Client: The target is a DUF306 domain-containing protein from Rhodobacterales: MASTTAASFDGAWIVEKVQDVDLAQFEDLRFDFDGGTLYGSSPCRSFTTTFGPGMETIMFSPLQIGGGLCDEATMIAERDFLQQIGLVNRMELTGGGQLVMYNFDTPLLWAKRLEE

The starting minibinder is: SLLNNMLTLILKGPSDKLEEIYEKFFEKQKELNEKHRKDIVFSPGLLYHYDDGSGAYEVTIPKKVKKDFKKALEEVIKESGVKDLKLEEEPVKN

Co-folded model of the target and the binder:
């Protein structure tokens, strides 16, 4: 069920879980895919990156993170969050339509499609 | 945790100059990925842009490839001629 095209991920997603990061105190984090571009929210700020398909992995450009500052605890959680995403080299859609992001075979992030 | 055997290199300076560095380093990163393809993939990193025009380029890498990776980054910095850059290193965990 692996996807090899950027358009397969197009649309809005809500992040459900990130490995080793506690997101319970934050509002829903949203990812928006538009072709080969990802626009994402993080606990404090937002980021963008681009990606393309590879044979077995994808290659993100550096996550471009902009915006202001928040309190120290939020900034720490944000950096932990972004470090996990910065390791992603593979993504897939599961049979149930969940987005999972990986470093090789290690899952790092799970998201569900945003339904209206 | 995947991060247990990693460290972070942090390059600080004007964010527009950091973008120039990352563009050149991206080509070096491809070469390093080919050299270290034994289940090790370097992430392209994080590029923070702050409101005052400064920024930070952070790259988290396996400890065992630090020497090659750091050397490549230092070479790109030297070739760039940009003088307002500061390279730091920190462990991913305490």
């Amino acid at each position: 069920m692996a996807s090899t095209t950027a358009a397969s991920f197009d649309g809005a997603w809500i992040v459900e879980k990130v490995q080793d990061v506690d997101l319970a105190q934050f509002e829903d984090l949203r990812f928006d895919f538009d072709g080969g571009t990802l626009y994402g929210s993080s606990p404090c700020r937002s980021f963008t990156t681009t990606f393309g398909p590879g044979m077995e992995t994808i290659m993100f450009s550096p996550l471009q993170i902009g915006g202001g500052l928040c309190d120290e605890a939020t900034m720490i959680a944000e950096r932990d969050f972004l470090q996990q995403i910065g390791l992603v080299n593979r993504m897939e859609l599961t049979g149930g339509g969940q987005l999972v992001m990986y470093n090789f075979d290690t899952p790092l992030l799970w998201a569900k499609r945003l339904e209206e | 945790s995947l991060l247990n055997n990693m460290l972070t290199l942090i390059l600080k300076g004007p964010s527009d100059k950091l973008e120039e560095i990352y563009e050149k380093f991206f080509e070096k990163q491809k070469e390093l990925n080919e050299k270290h393809r034994k289940d090790i993939v370097f992430s392209p990193g994080l590029l923070y842009h702050y409101d005052d025009g400064s920024g930070a380029y952070e790259v988290t890498i396996p400890k065992k490839v630090k020497k090659d990776f750091k050397k490549a980054l230092e070479e790109v910095i030297k070739e760039s001629g940009v003088k307002d850059l500061k390279l730091e290193e920190e462990p991913v965990k305490n």

Consultant: Every structure and binding outcome here is computed, not measured.

Client: The first round puts glutamate in place of the binder's Tyr48 and lysine in place of its Glu90. How would you describe the impact on binding?

Consultant: Negative, the predictions say. Glu48 forms a salt bridge with target Arg45 but loses tyrosine's contact with target Leu82, while Lys90 gives up a salt bridge to target Arg79. Either mutation could be responsible.

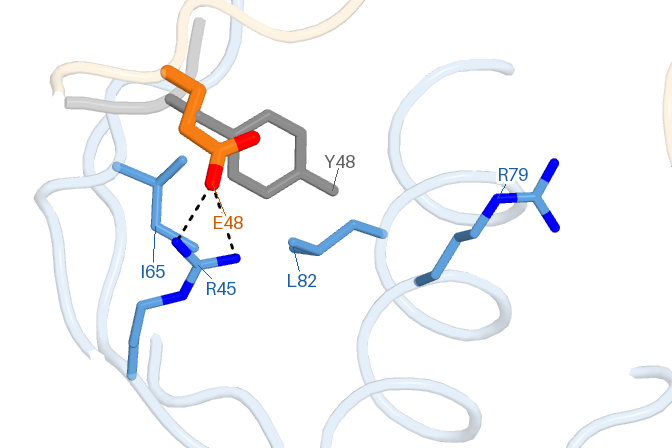
Glutamate (orange) in place of Tyr48 (gray), with target Arg45, Ile65, Arg79 and Leu82 (blue). Each close-up shows one of several predicted models, with close polar atoms joined by dashes; a bond that most other predictions lack is treated as absent in the text.

Client: Your verdict on glutamate in place of Leu47: help, hindrance or neither?

Consultant: A predicted hindrance. This residue in the binder's second strand keeps its backbone hydrogen bonds to target Leu63 and Ile65 and still rests against target Gln64, so the contacts don't explain the decline.

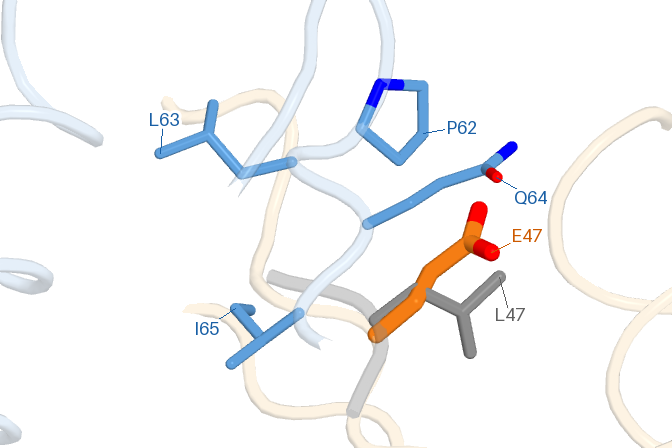
Glutamate in place of Leu47, with target Pro62, Leu63, Gln64 and Ile65.

Client: With asparagine in place of Asp39 and proline in place of Gly45, does the binder retain less affinity than the baseline, our best design so far?

Consultant: Yes, it is predicted to retain less. Loop position 39 has no lasting target contact either way. Pro45 keeps the backbone bond to target Leu63 and meets target Pro62, but binder Leu46 loses target Gln83. Proline may strain the loop, though the mutations aren't separated.

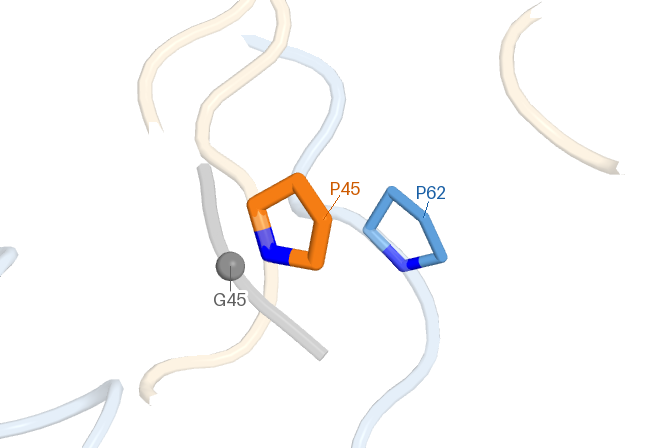
Proline in place of Gly45, with target Pro62.

Client: Is phenylalanine in place of Asp39 likely to be harmful?

Consultant: No, it is predicted to be neutral. Neither side chain settles on the target, and contacts gained elsewhere, such as binder Ile40 with target Phe104, bring no evident benefit.

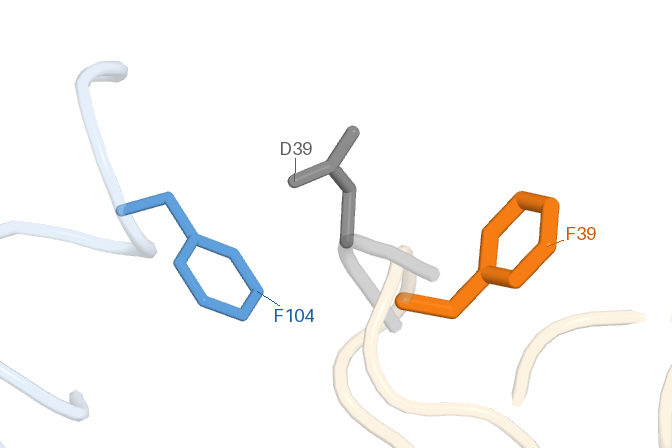
Phenylalanine in place of Asp39, with target Phe104.

Client: Does threonine in place of Glu19 make a stronger binder or a weaker one?

Consultant: Neither; modelled binding is equivalent. Glu19, in the binder's first helix, only grazes target Gln64, so threonine probably sacrifices little by losing touch.

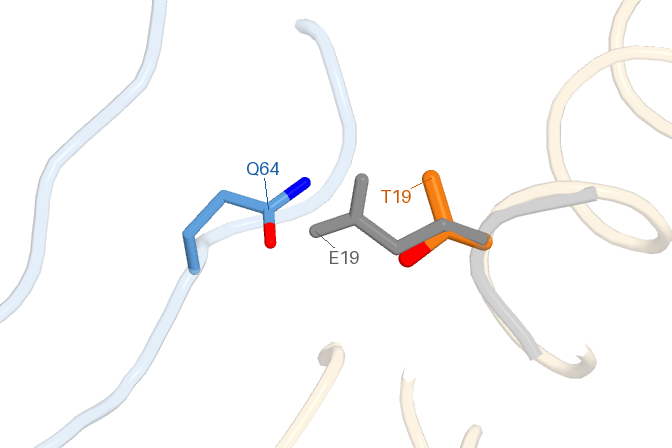
Threonine in place of Glu19, with target Gln64.

Client: What is the impact of isoleucine in place of Ser43?

Consultant: Negligible, by prediction. This loop residue trades a hydrogen bond to the backbone of target Gly86 for hydrophobic contact with target Leu87, perhaps an even exchange.

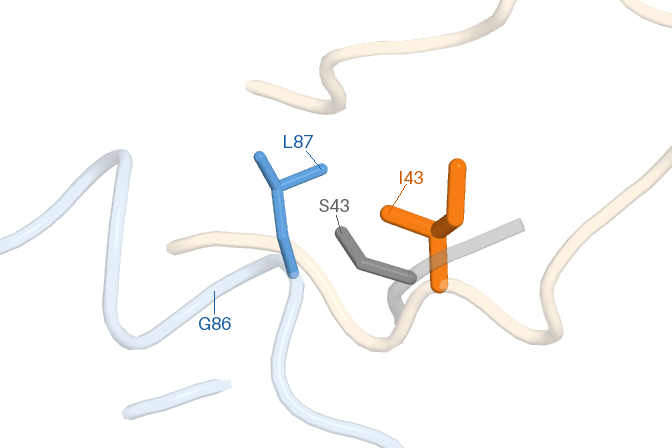
Isoleucine in place of Ser43, with target Gly86 and Leu87.

Client: Is leucine in place of Glu19 a help or a hindrance?

Consultant: Neither, in the predictions. Leucine also just brushes target Gln64. Charged, polar and hydrophobic residues fare alike here, suggesting a peripheral position.

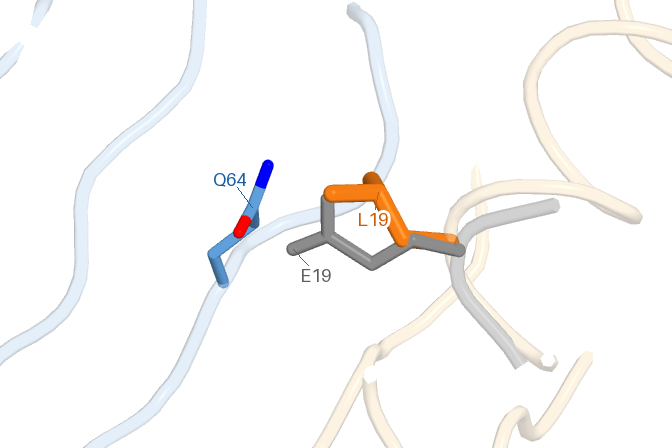
Leucine in place of Glu19, with target Gln64.

Client: Does methionine in place of Tyr48 leave less affinity than the baseline has?

Consultant: Yes, less is expected. Tyrosine spans target Arg45, Ile65 and Leu82, whereas methionine reaches only Ile65, and binder Leu46 loses contacts too. A flexible chain seems a poor substitute for a broad ring.

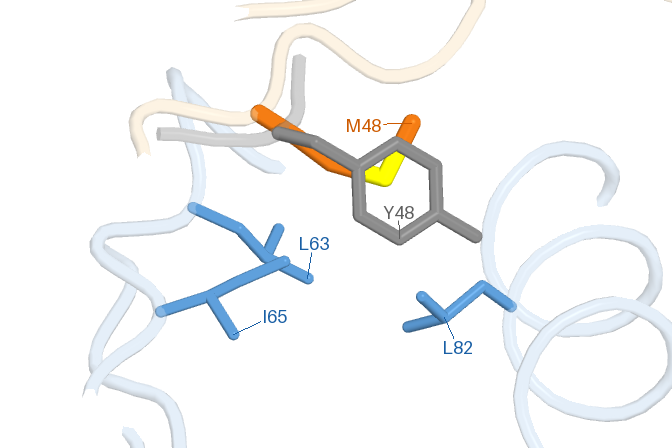
Methionine in place of Tyr48, the old binder overlaid on the new pose, with target Leu63, Ile65 and Leu82.

Client: Is glutamate in place of Leu46 likely to harm binding?

Consultant: No, it is predicted to help, and this becomes the baseline. The strand residue still lies against target Leu63, Ile65 and Leu82, loses target Gln83 and forms no salt bridge. Binder Glu58 gains packing against target Arg79, but the contacts don't clearly explain the improvement.

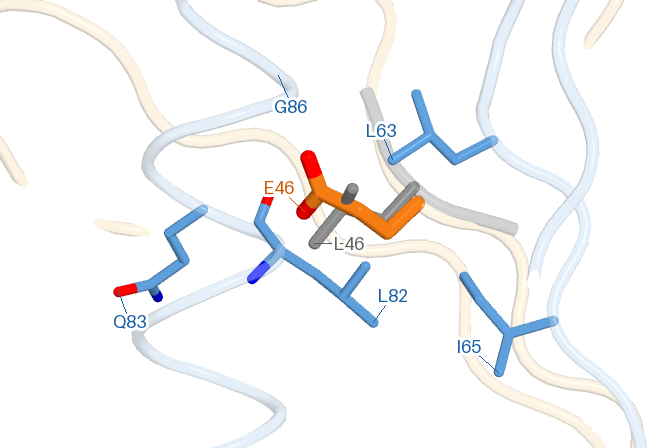
Glutamate in place of Leu46, with target Leu63, Ile65, Leu82 and Gln83.

Client: How would you describe the effect of glutamate in place of His49?

Consultant: Negative, as modelled. The strand's backbone bond to target Ile65 survives, but histidine's hydrogen bond to target Gln64 disappears, a plausible cause. Binder Val41 also parts from target Phe104.

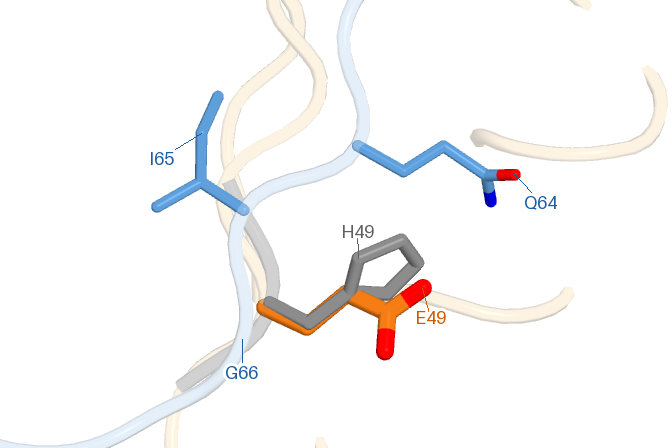
Glutamate in place of His49, with target Gln64, Ile65 and Gly66.

Client: Could you give me your verdict on alanine in place of Glu46?

Consultant: An expected hindrance. Alanine scarcely reaches target Leu63 and Ile65 and loses target Leu82. A methyl group is probably too small to cover this patch.

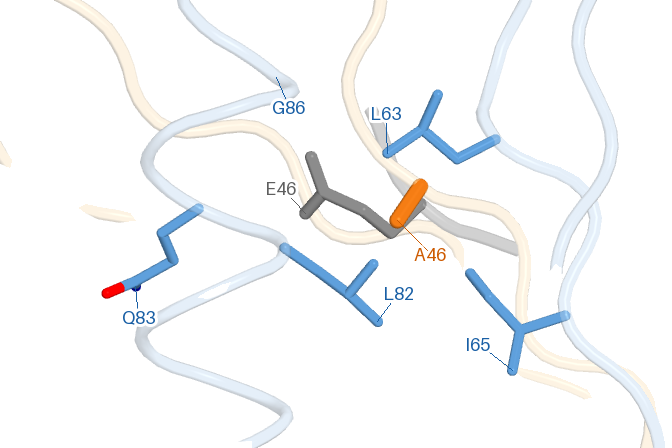
Alanine in place of Glu46, with target Leu63, Ile65 and Leu82.

Client: Does asparagine in place of Lys38 lower affinity?

Consultant: No, computed affinity stays about the same. This loop lysine only skims target Phe104, and asparagine has no persistent partner, so little seems at stake.

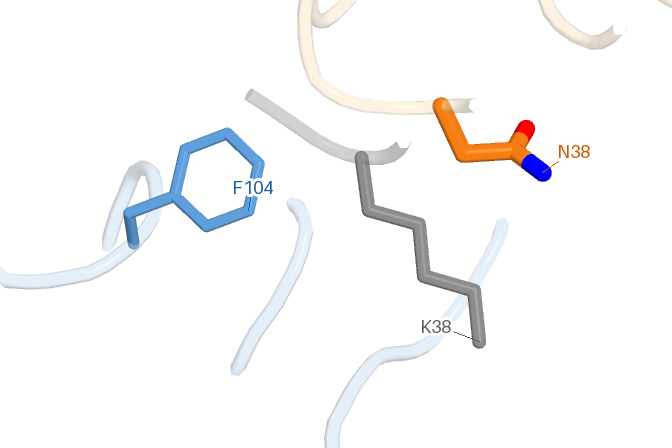
Asparagine in place of Lys38, with target Phe104.

Client: Is phenylalanine in place of Tyr48 likely to do harm?

Consultant: No, the prediction is neutral. Although contacts shift elsewhere, the ring still covers target Arg45, Ile65 and Leu82. Together with the methionine round, this suggests the ring matters more than the hydroxyl. The baseline keeps tyrosine.

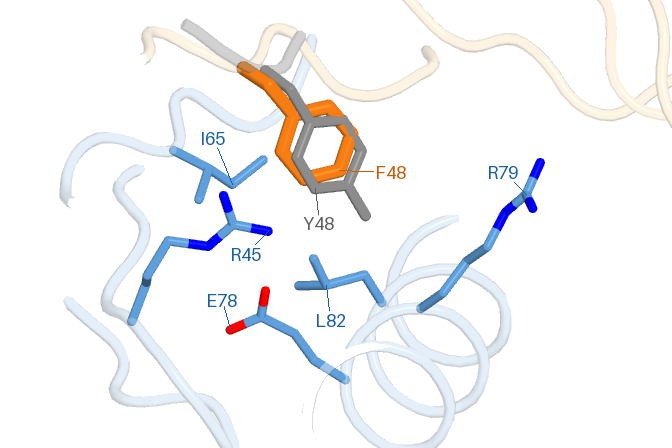
Phenylalanine in place of Tyr48, with target Arg45, Ile65 and Leu82.

Client: Which describes the binder with glutamine in place of Tyr50: stronger or weaker?

Consultant: Neither; it is expected to bind equivalently. This strand tyrosine makes only glancing contact with target Arg45, which glutamine apparently can do without.

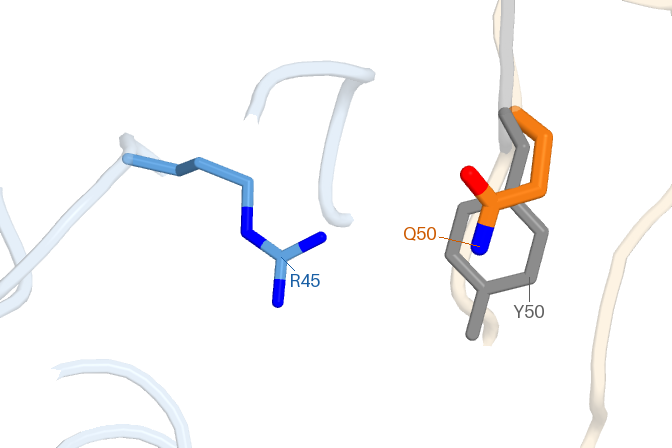
Glutamine in place of Tyr50, with target Arg45.

Client: What impact does aspartate in place of Glu58 have?

Consultant: A positive one, by prediction, and it joins Glu46 in the baseline. This third-strand residue keeps its salt bridge to target Arg79 but no longer packs against it, and binder Tyr48 loses target Arg45. The shorter acid may hold the charge pair at less cost in flexibility, though the contacts alone don't show why it wins.

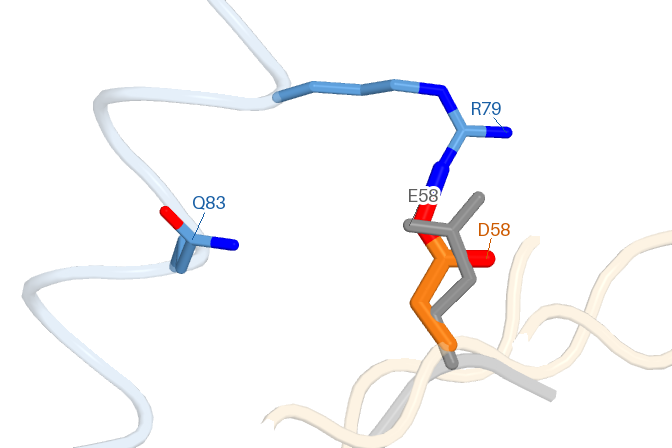
Aspartate in place of Glu58, with target Arg79 and Gln83.

Client: Lysine in place of Leu3, together with valine in place of Phe42: help, hindrance or neither?

Consultant: A predicted help, and both loop mutations carry forward. Lys3 hydrogen-bonds to target Gln83 where leucine merely leans on it, which may suit that polar amide better. Position 42 swaps a faint touch on target Gly86 for one on target Met59, and nearby contacts rearrange. Neither mutation can be credited alone.

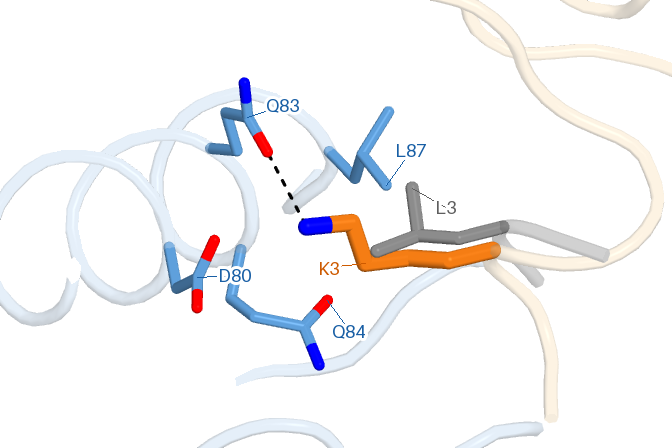
Lysine in place of Leu3, with target Asp80, Gln83, Gln84 and Leu87.

Client: With isoleucine in place of Glu46, does the binder retain less affinity?

Consultant: Yes, less as computed. Isoleucine keeps target Leu63 and Leu82 but misses target Ile65, and binder Ser1 loses its hydrogen bond to target Asp20. Leucine also trails glutamate, so hydrophobicity alone seems insufficient here.

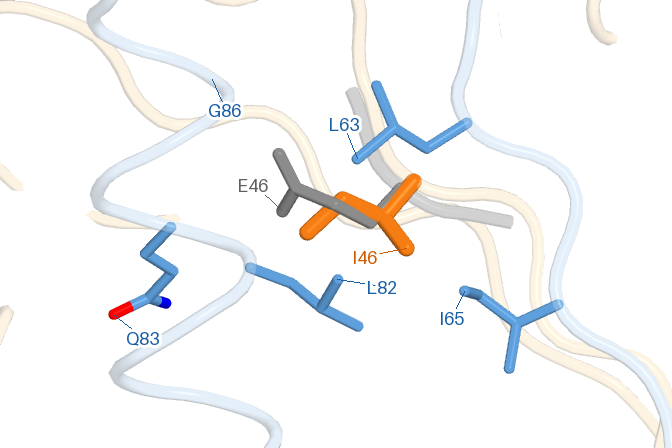
Isoleucine in place of Glu46, with target Leu63, Ile65 and Leu82.

Client: Is proline in place of Glu46 likely to be harmful?

Consultant: Yes, and the predicted loss is large. Proline touches the same target residues, but neighbouring binder Gly45 loses its backbone bond to target Leu63, and binder Tyr22 its hydrogen bond to target Gln64. The rigid ring probably distorts the strand pairing.

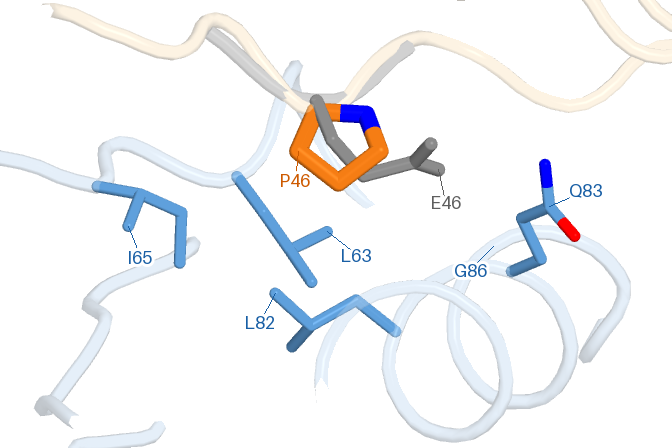
Proline in place of Glu46, with target Leu63, Ile65 and Leu82.

Client: Which design comes out best?

Consultant: The one carrying Lys3, Val42, Glu46 and Asp58. It is predicted to bind far better than the start, with a confidently modelled interface: SLKNNMLTLILKGPSDKLEEIYEKFFEKQKELNEKHRKDIVVSPGELYHYDDGSGAYDVTIPKKVKKDFKKALEEVIKESGVKDLKLEEEPVKN

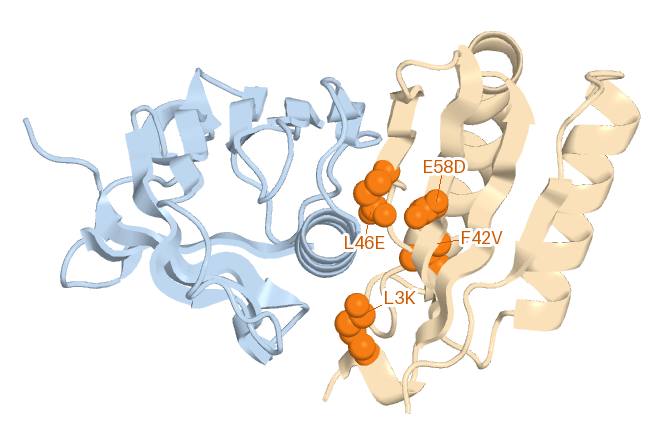
The final complex, with the target pale blue, the binder pale orange and the mutated side chains as orange spheres.

Client: What does this target want from a binder?

Consultant: The predictions favor backbone pairing of binder Gly45 and Leu47 with target Leu63 and Ile65. Beside that pairing, binder positions 46 and 48 cover the hydrophobic patch around target Ile65 and Leu82. Glutamate does best among the residues tried at 46, and an aromatic ring at 48. Target Arg79 pairs with an acid at binder position 58, preferably aspartate. Binder Lys3, reaching target Gln83, is favored in combination with Val42.

Binder positions 19, 38, 39, 43 and 50 tolerate the single mutations tried. The predictions disfavor glutamate at 47 or 49, methionine at 48, alanine or isoleucine at 46 and, above all, proline at 46.